# Designing a Minibinder for PncC

Target, bacterial nicotinamide-nucleotide amidohydrolase PncC: MDTYLISRAVAELGECLKVHDNVLATAESCTGGLLASTLTDVAGSSDWFAGSVVAYANAVKSDLLGVSSEVLEKHGAVSEPVVLAMAEGVLKTVGADFSVAISGIAGPSGGTPDKPVGTVWMAWAWPGGSRAKSYRFNGDRTAVKEQSVMAAINGLLGVVK

Starting minibinder: SEERLEALEAFLEAAIKEGKEIDFNELYKAFSEFLKGASKEQLDKLFDIYFKLSQGKPDPEEAKKMIEKMKAVLEQ

The two are predicted to dock like this:
Amino acid sequence: MDTYLISRAVAELGECLKVHDNVLATAESCTGGLLASTLTDVAGSSDWFAGSVVAYANAVKSDLLGVSSEVLEKHGAVSEPVVLAMAEGVLKTVGADFSVAISGIAGPSGGTPDKPVGTVWMAWAWPGGSRAKSYRFNGDRTAVKEQSVMAAINGLLGVVK
Amino acid sequence: SEERLEALEAFLEAAIKEGKEIDFNELYKAFSEFLKGASKEQLDKLFDIYFKLSQGKPDPEEAKKMIEKMKAVLEQ
């Protein structure tokens, strides 16, 4: 991972959030806590980062983040409706001002023809709004996870500025 | 290196010519390769360019200015 580019992005995010005393929460699946680890590697992150839910199993998505079992069954965990629900769920559970959720297929297995390995859905949420986007990242499991973390941070910068 | 800068420049010019949103995967990959060997001072100057490019479609004149700034940073 390019530690400088990511660390610079995290520092910028923290400054933007602190301007209005905003608090960030995250929900992770395929990244397994890497986003939270990346955010907390920057000194002072406790001023704006409240916490993360690593919702790896579907039961954790439903029990902790309120993602409905029907939505999970109908759309699968790697989907727009699920990742939006994850972002809204962690936003409410933490009482945060901004959230990001990540759900995807880091590989090397688990892909399907319509959701190949490297498919990652993300959602960003705040009071009064949300945004979702899908990505197809290249590379191995580590590369997919690292690109997911950077994309999540870039998307946060786009909504908090 | 100059080869990596030329590849990044060609990628950006093609996206602008086609009127497409810049693909994050391609941008991140290209910038990660470009930044190998850059000094911390160069990285600080390039971050704002990377961020602007990651947020959507810059207009063609702004994109040309960004490419020229990246070239100037490399020559330092």
């Amino acid at each position: 991972m390019d530690t400088y580019l990511i660390s610079r992005a995290v520092a910028e995010l923290g400054e933007c959030l602190k301007v209005h005393d905003n608090v960030l929460a995250t929900a992770e699946s395929c990244t397994g806590g890497l986003l939270a680890s990346t955010l907390t590697d920057v000194a002072g992150s406790s001023d704006w980062f409240a916490g993360s839910v690593v919702a790896y199993a579907n039961a954790v998505k439903s029990d902790l983040l309120g993602v409905s079992s029907e939505v999970l069954e109908k759309h699968g965990a790697v989907s727009e409706p699920v990742v939006l629900a994850m972002a809204e769920g962690v936003l409410k559970t933490v009482g945060a001002d901004f959230s990001v959720a990540i759900s995807g297929i880091a590989g090397p297995s688990g892909g399907t023809p319509d959701k190949p390995v490297g498919t990652v859905w993300m959602a960003w949420a705040w009071p009064g709004g949300s945004r979702a986007k899908s990505y197809r990242f290249n590379g191995d499991r580590t590369a997919v996870k690292e690109q997911s973390v950077m994309a999540a941070i870039n998307g946060l910068l786009g909504v908090v500025k | 290196s100059e080869e990596r800068l030329e590849a990044l420049e060609a990628f950006l010019e093609a996206a602008i010519k086609e009127g497409k949103e810049i693909d994050f995967n391609e941008l991140y990959k290209a910038f990660s390769e470009f930044l190998k060997g850059a000094s911390k001072e160069q990285l600080d100057k390039l971050f704002d360019i990377y961020f602007k490019l990651s947020q959507g479609k810059p207009d063609p004149e702004e994109a040309k200015k960004m490419i020229e700034k990246m070239k100037a940073v490399l020559e330092q």

All structures and binding effects described here are computed, not measured; they may be plausible, but they remain predictions.

## Helix 2 beside the Asn138 loop

What might N25S do? Residue 25 lies on the binder's helix 2. The starting design has no settled placement on the target, so there are no trustworthy contacts to list for the old asparagine.

Prediction: a predicted gain, and Ser25 is carried forward. The model now places the binder with Ser25 against the target's Asn138 and hydrogen-bonded to its Gln147. Perhaps a small polar side chain suits this polar spot, though without a reliable earlier pose the comparison is limited.

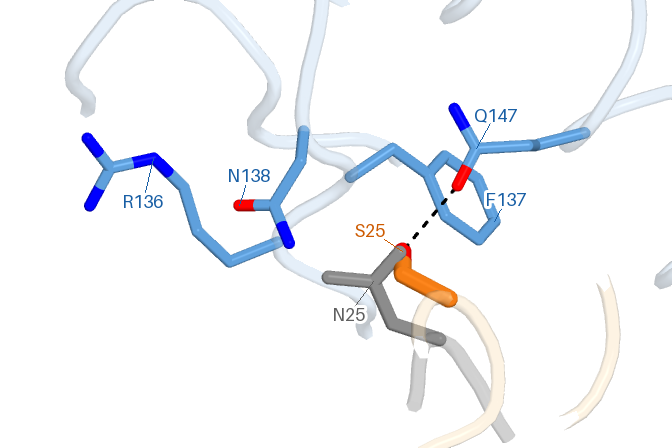
Close-up of N25S, with the old side chain in gray, the new one in orange, and target residues Arg136, Phe137, Asn138 and Gln147 in blue. In every panel, a dashed line is a polar contact in that particular model; the text counts only contacts that most of the models share.

## Helices 2 and 3 against the target's Leu5 and Glu146

Can several contact residues change at once? This step tries Y28V/F31W/D44A/F47L. On helix 2, Tyr28 packs against the target's Leu5, Glu146, Gln147 and Met150 and hydrogen-bonds to Glu146, while Phe31 grazes Leu5. On helix 3, Asp44 lies lightly against Arg8, and Phe47 packs on Leu5, Arg8, Ala9 and Glu12.

Prediction: a large predicted loss, so the best design so far stays as it was. The model no longer finds a dependable placement, and none of these contacts can be relied on. The set removes two aromatic rings and a negative charge, which may weaken the interface together; no single substitution can be blamed.

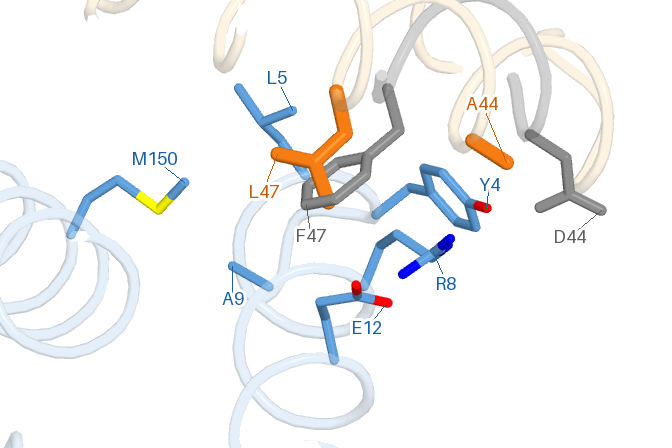
Close-up of F47L and D44A, laid onto the earlier design's pose, with target residues Tyr4, Leu5, Arg8, Ala9, Glu12 and Met150.

What if only the polar residue at position 32 changes? In S32N, the old serine on helix 2 makes just slight contact with the target's Leu5.

Prediction: this brings a predicted gain, and Asn32 is kept. It lightly touches Thr3, Leu5 and Glu146. Elsewhere, Tyr28 gains a hydrogen bond to Thr3, while Phe47 gives up its packing on Leu5. The larger polar side chain may simply reach more of this mixed surface, but the contact changes are too modest to explain the gain fully.

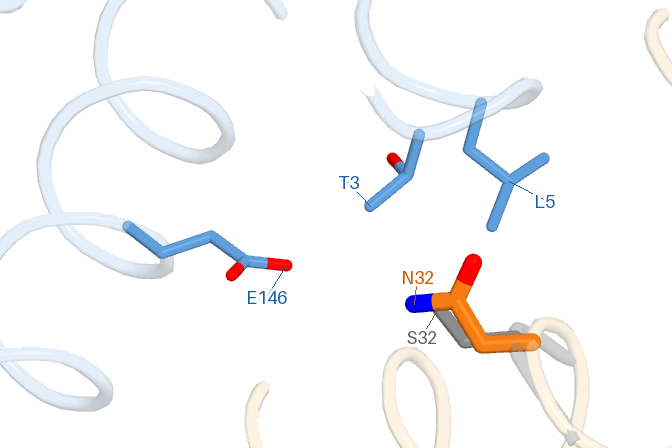
Close-up of S32N with target residues Thr3, Leu5 and Glu146.

How much does the chemistry of the side chains matter here? The next step combines E21D/Y28I/L35F/F47N. Glu21, in the loop before helix 2, forms a salt bridge with the target's Lys133. Tyr28 hydrogen-bonds to Thr3 and Glu146 and packs on Leu5, Ile6, Glu146, Gln147 and Met150. Leu35, also on helix 2, packs on Leu5, and Phe47 on Arg8, Ala9 and Glu12.

Prediction: the four together give a large predicted loss, and none is kept. There is no reliable pose from which to read new contacts. Isoleucine cannot replace tyrosine's hydrogen bonds, and asparagine lacks phenylalanine's ring, so either could contribute; the combination does not say which matters.

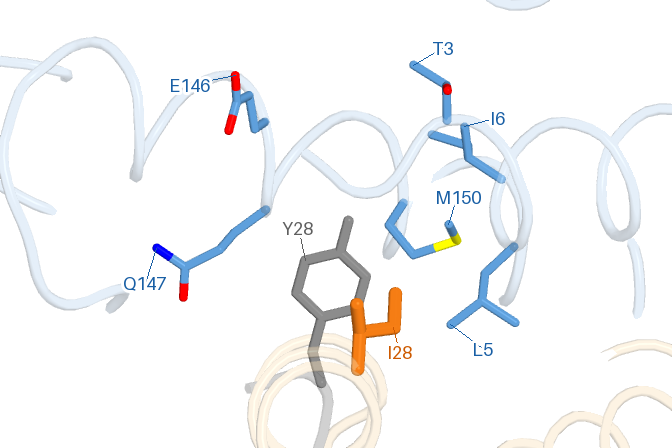
Close-up of Y28I with target residues Thr3, Leu5, Ile6, Glu146, Gln147 and Met150.

## Tyr50, Phe51 and the target's Met150 side

Does one hydroxyl matter? Y50F removes it from a helix 3 tyrosine that packs on the target's Leu5 and Met150 and hydrogen-bonds to Asn154.

Prediction: for this lone substitution, a large predicted loss. Tyr50 therefore stays in the best design so far. The variant has no well-defined placement. Phenylalanine keeps the ring but cannot make the hydrogen bond to Asn154, a likely cost in this version of the binder.

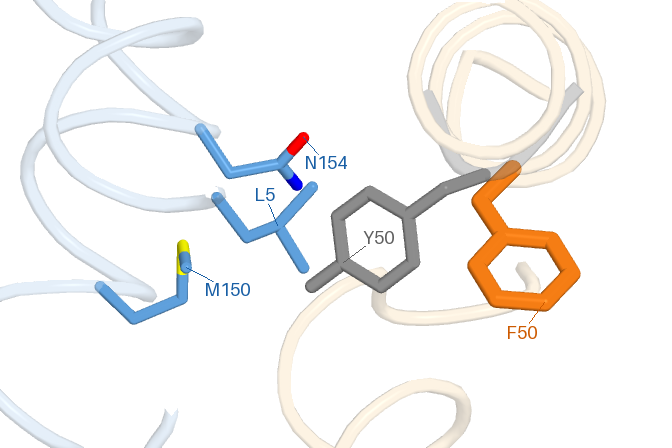
Close-up of Y50F with target residues Leu5, Met150 and Asn154.

Could leucine stand in for aromatic residues on both helices? The step is Y28L/F51L. Tyr28 has the hydrogen bonds to Thr3 and Glu146 and the broad packing already described; Phe51, on helix 3, packs on the target's Leu157 and Lys161.

Prediction: a predicted loss again, and a large one; both aromatic residues remain. The model offers no firm pose for the pair. Leucine is greasy but has neither a ring nor a hydroxyl, which may be why it is a poor substitute, though the two positions cannot be separated.

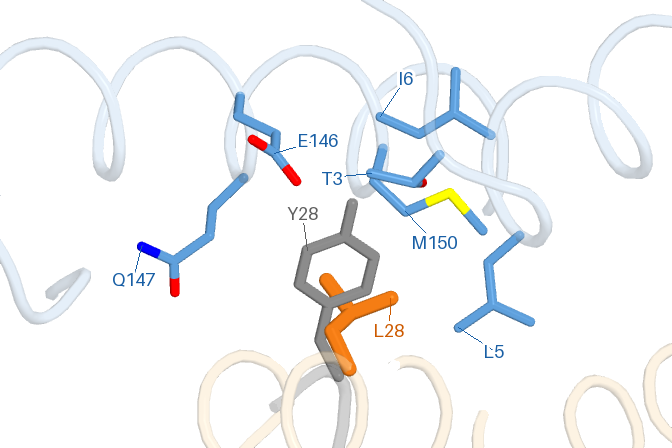
Close-up of Y28L, laid onto the earlier design's pose, with target residues Thr3, Leu5, Ile6, Glu146, Gln147 and Met150.

## Helix 2 near Phe137, and Phe47 near Glu12

Is any hydrophobic side chain good enough along helix 2? F24M/L35A tests two. Phe24 packs on the target's Tyr135, Phe137, Gln147, Met150 and Ala151; Leu35 packs on Leu5.

Prediction: the answer is a large predicted loss, and the best design so far is unchanged. No trustworthy contacts remain to compare. Methionine lacks the aromatic ring and alanine is much smaller than leucine, so lost packing is a reasonable inference, with the shares unknown.

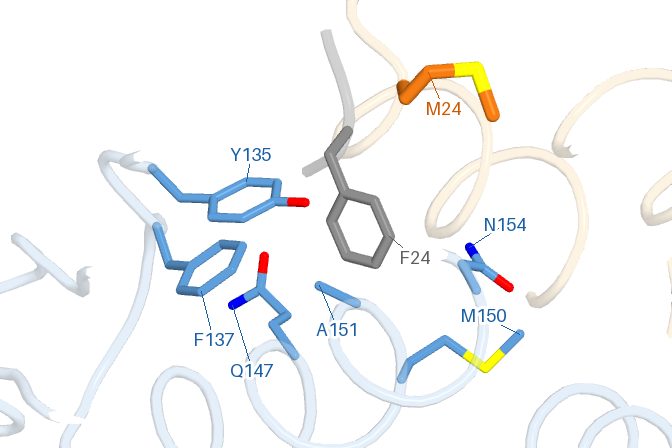
Close-up of F24M, laid onto the earlier design's pose, with target residues Tyr135, Phe137, Gln147, Met150, Ala151 and Asn154.

What happens if a charge replaces the ring at position 47? F47D acts alone on helix 3, where Phe47 packs on Arg8, Ala9 and Glu12.

Prediction: a large predicted loss; Phe47 is retained. The binder's placement is no longer resolved. Aspartate brings a negative charge near the target's Glu12 and gives up the hydrophobic ring. Arg8 is also close, but its opposite charge apparently does not make up for this.

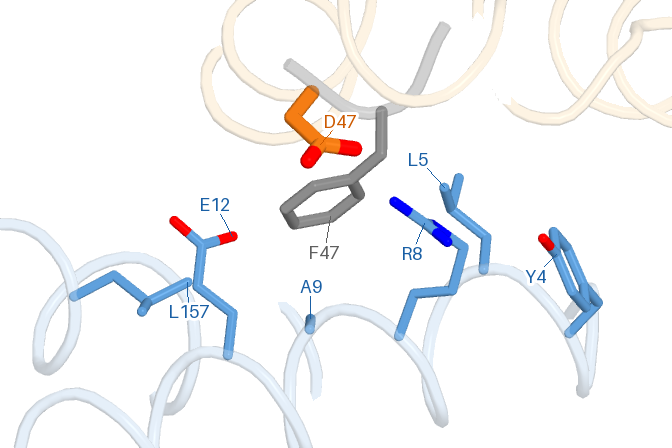
Close-up of F47D with target residues Tyr4, Leu5, Arg8, Ala9, Glu12 and Leu157.

## Helix 3 from Tyr4 to Asn154

Can a second substitution change the verdict on Phe50? The step is L43K/Y50F. Leu43, early in helix 3, packs on the target's Tyr4, and its backbone hydrogen-bonds to the same residue. Tyr50 still packs on Leu5 and Met150 and bonds to Asn154.

Prediction: the pair earns a large predicted gain and is carried forward. Lys43 still packs on Tyr4, without the backbone hydrogen bond, and Phe50 keeps Leu5 and Met150 but not the bond to Asn154. Leu35 now also packs on Tyr4 and Phe51 on Gly158, while Phe24 loses Gln147. Since Y50F failed alone, Lys43 seems to make the difference beside Phe50; the contacts do not show why, and L43K alone is untested.

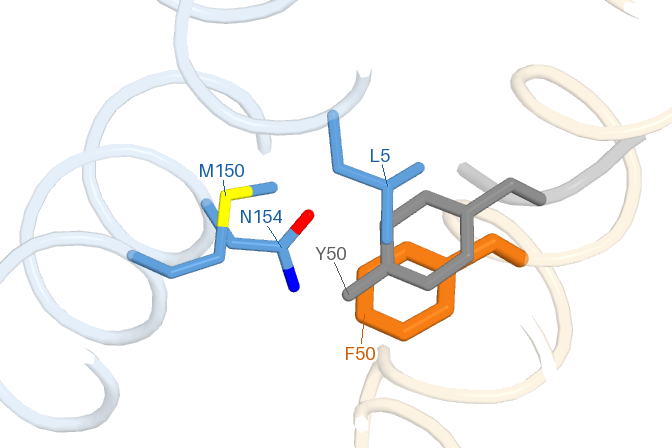
Close-up of Y50F with target residues Leu5, Met150 and Asn154.

With the hydroxyl gone, is the ring itself needed? F50I keeps position 50 hydrophobic but removes the aromatic group that packs on Leu5 and Met150.

Prediction: a large predicted loss, so Phe50 stays. The variant has no clear pose. Both residues are hydrophobic, which suggests that the size or flat shape of the ring matters here.

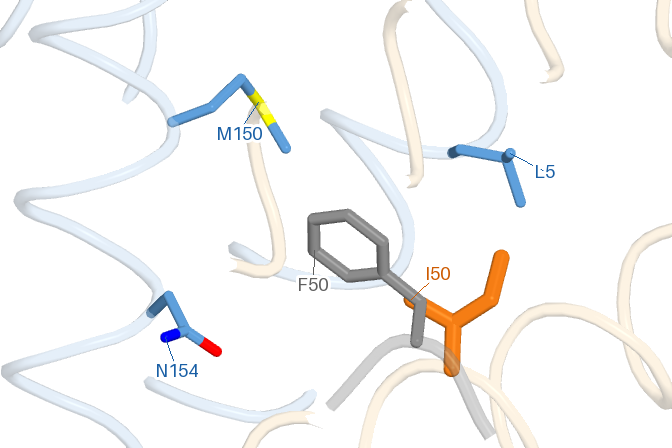
Close-up of F50I with target residues Leu5, Met150 and Asn154.

Would a larger ring on helix 3 help, alongside changes elsewhere? This step is E26K/Y28F/F47W/G56E. Glu26, on helix 2, lightly touches the target's Asn138. Tyr28 bonds to Thr3 and Glu146 and packs on Leu5, Glu146, Gln147 and Met150. Phe47 packs on Arg8 and Ala9, and Gly56, in the loop after helix 3, brushes Lys133.

Prediction: a predicted loss, and all four are dropped. Trp47 packs on Leu5, Arg8, Ala9, Met150 and Leu157 and hydrogen-bonds to Glu12. Phe28 keeps the packing and adds Ile6, but has no hydrogen bonds. Lys26 and Glu56 have no lasting contact, and Phe51 loses Gly158. The missing bonds at position 28 may outweigh the extra packing at 47, but the set cannot prove it.

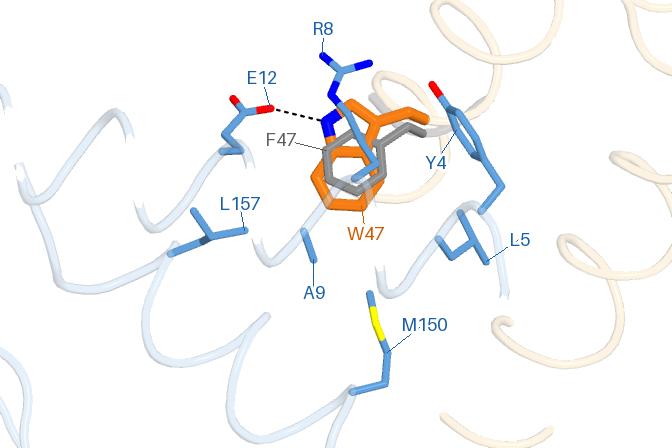
Close-up of F47W with target residues Tyr4, Leu5, Arg8, Ala9, Glu12, Met150 and Leu157.

Does Asp44 need its charge? D44N replaces it with a neutral residue of similar size on helix 3, where the aspartate hydrogen-bonds to the target's Tyr4.

Prediction: essentially no predicted change, and Asp44 is kept. Asn44 hydrogen-bonds to Tyr4 and also to Arg8. Polarity may be enough at this position, with little depending on a full charge.

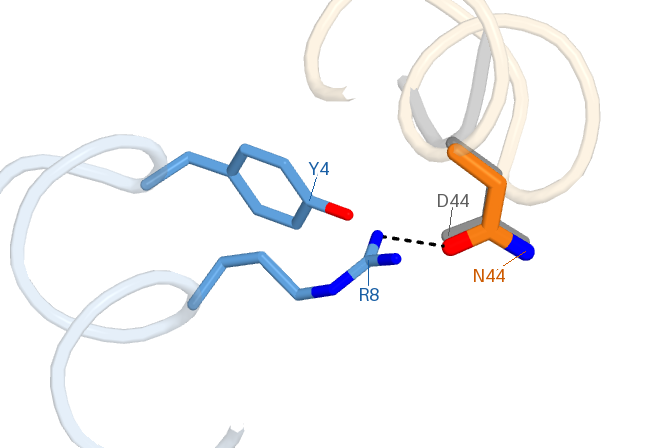
Close-up of D44N with target residues Tyr4 and Arg8.

## The binder's outer positions

Can residues away from the target matter? E2K/I22P/A63V/L74M changes helix 1, the loop before helix 2, and two sites on helix 4. None of the old residues has a steady target contact.

Prediction: there is a predicted gain, and all four join the best design so far. The new residues do not make lasting contacts either. Glu26 gains a hydrogen bond to Asn138, while Gln55 loses one to the backbone of Asn154. Those shifts do not clearly explain the gain; an effect on the binder's own fold is possible, and no single substitution can be credited.

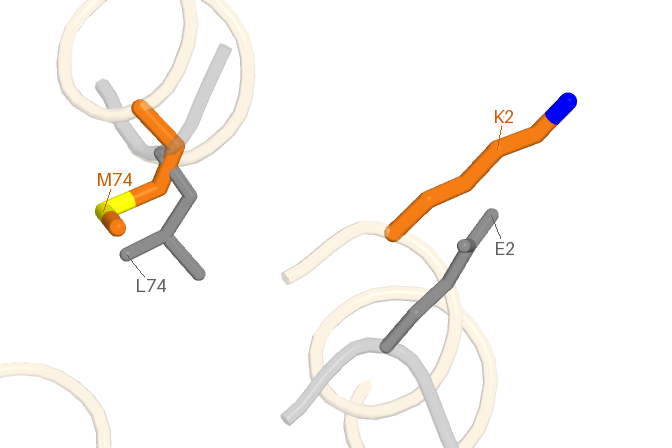
Close-up of E2K and L74M, with no target residue close enough to be drawn.

What does an added positive charge do between helices 2 and 3? A38K places one in that loop, where Ala38 has no steady contact.

Prediction: no real predicted change, and Ala38 stays. Lys38 finds no steady partner on the target, which fits the flat result.

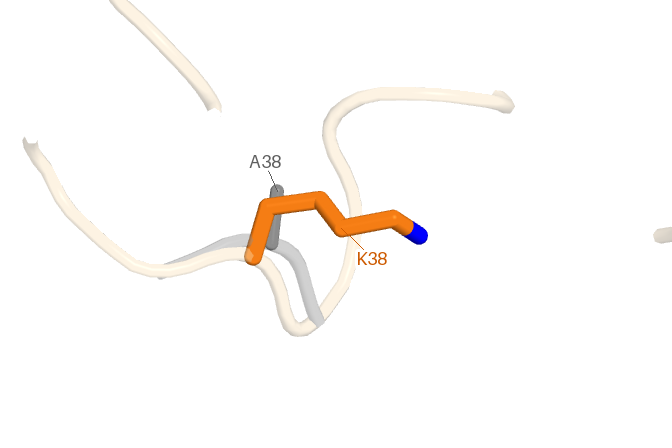
Close-up of A38K, with no target residue close enough to be drawn.

And on helix 1? A10K makes the same exchange there, again starting from an alanine without steady contact.

Prediction: the predicted binding is about level, and Ala10 remains. Lys10 gains no lasting contact, so its charge probably lies too far from the target to matter much.

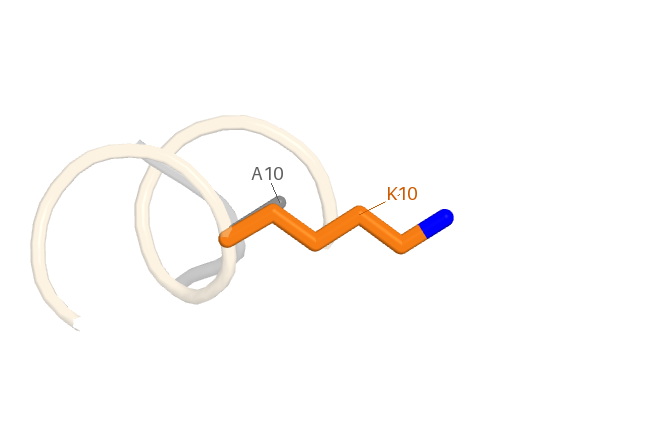
Close-up of A10K, with no target residue close enough to be drawn.

Can charges be removed as quietly as they are added? K29N/E75A takes one from helix 2 and one from helix 4, neither in steady contact with the target.

Prediction: little or no predicted change, so Lys29 and Glu75 stay. Asn29 and Ala75 make no steady contact, though Glu26 loses its hydrogen bond to Asn138. That bond may contribute little, unless another effect offsets its loss.

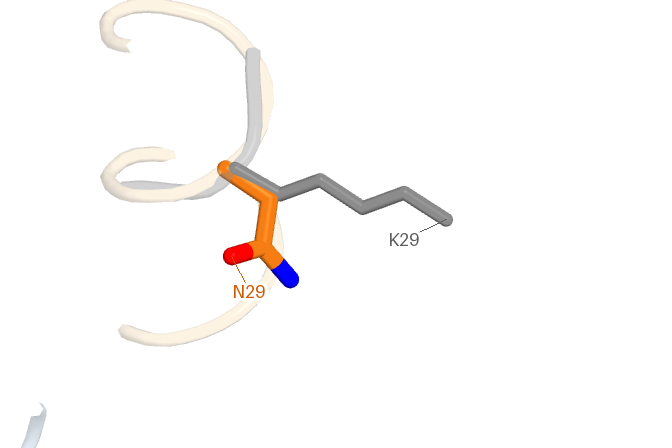
Close-up of K29N, with no target residue close enough to be drawn.

The overall best is the design that took up E2K/I22P/A63V/L74M, with a large predicted gain over the start and a confidently modelled interface.

Final minibinder: SKERLEALEAFLEAAIKEGKEPDFSELYKAFNEFLKGASKEQKDKLFDIFFKLSQGKPDPEEVKKMIEKMKAVMEQ

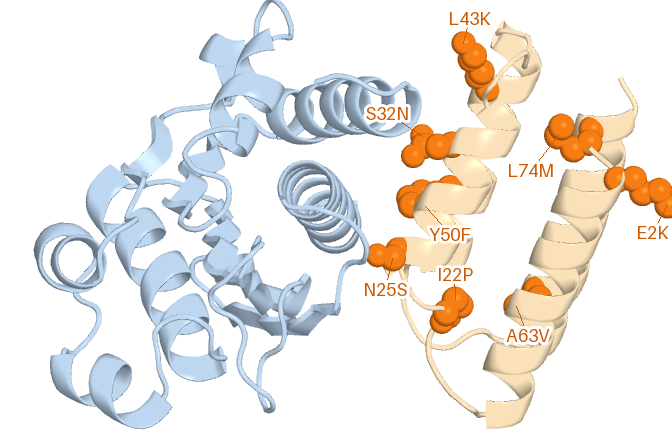
The whole final complex, with the target in pale blue, the binder in pale orange, and side chains that differ from the start as orange spheres.

## What this target wants from a binder

The predictions favor an aromatic core on helices 2 and 3. Phe24 meets Tyr135, Phe137, Met150 and Ala151; Phe47 meets Leu5, Arg8 and Ala9; Phe50 meets Leu5 and Met150; and Phe51 meets Leu157, Gly158 and Lys161. The evidence is firmest at 47, where aspartate alone fails, and at 50, where isoleucine alone fails. At 24 and 51, the alternatives were tried only in combinations.

Position 28 favors tyrosine, which combines packing with hydrogen bonds to Thr3 and Glu146. Valine, isoleucine, leucine and phenylalanine all appear in losing sets, though never alone. Leu35 fits beside Tyr4 and Leu5, with similar doubt about its replacements.

Around this core, the predictions favor polar partners: Ser25 for Asn138 and Gln147, Glu21 for Lys133, and aspartate or asparagine at 44 for Tyr4 and Arg8. Position 50 depends on its surroundings: phenylalanine is favored with Lys43, but not with Leu43.

What to avoid, on these predictions, is a negative charge at 47 near Glu12, or trading the core's rings for smaller hydrophobic groups. Extra contacts are no guarantee either, as the set containing Trp47 shows. Single lysines at outer positions 10 and 38 change little, yet the gain from the four outer substitutions together suggests that residues beyond the interface can still matter.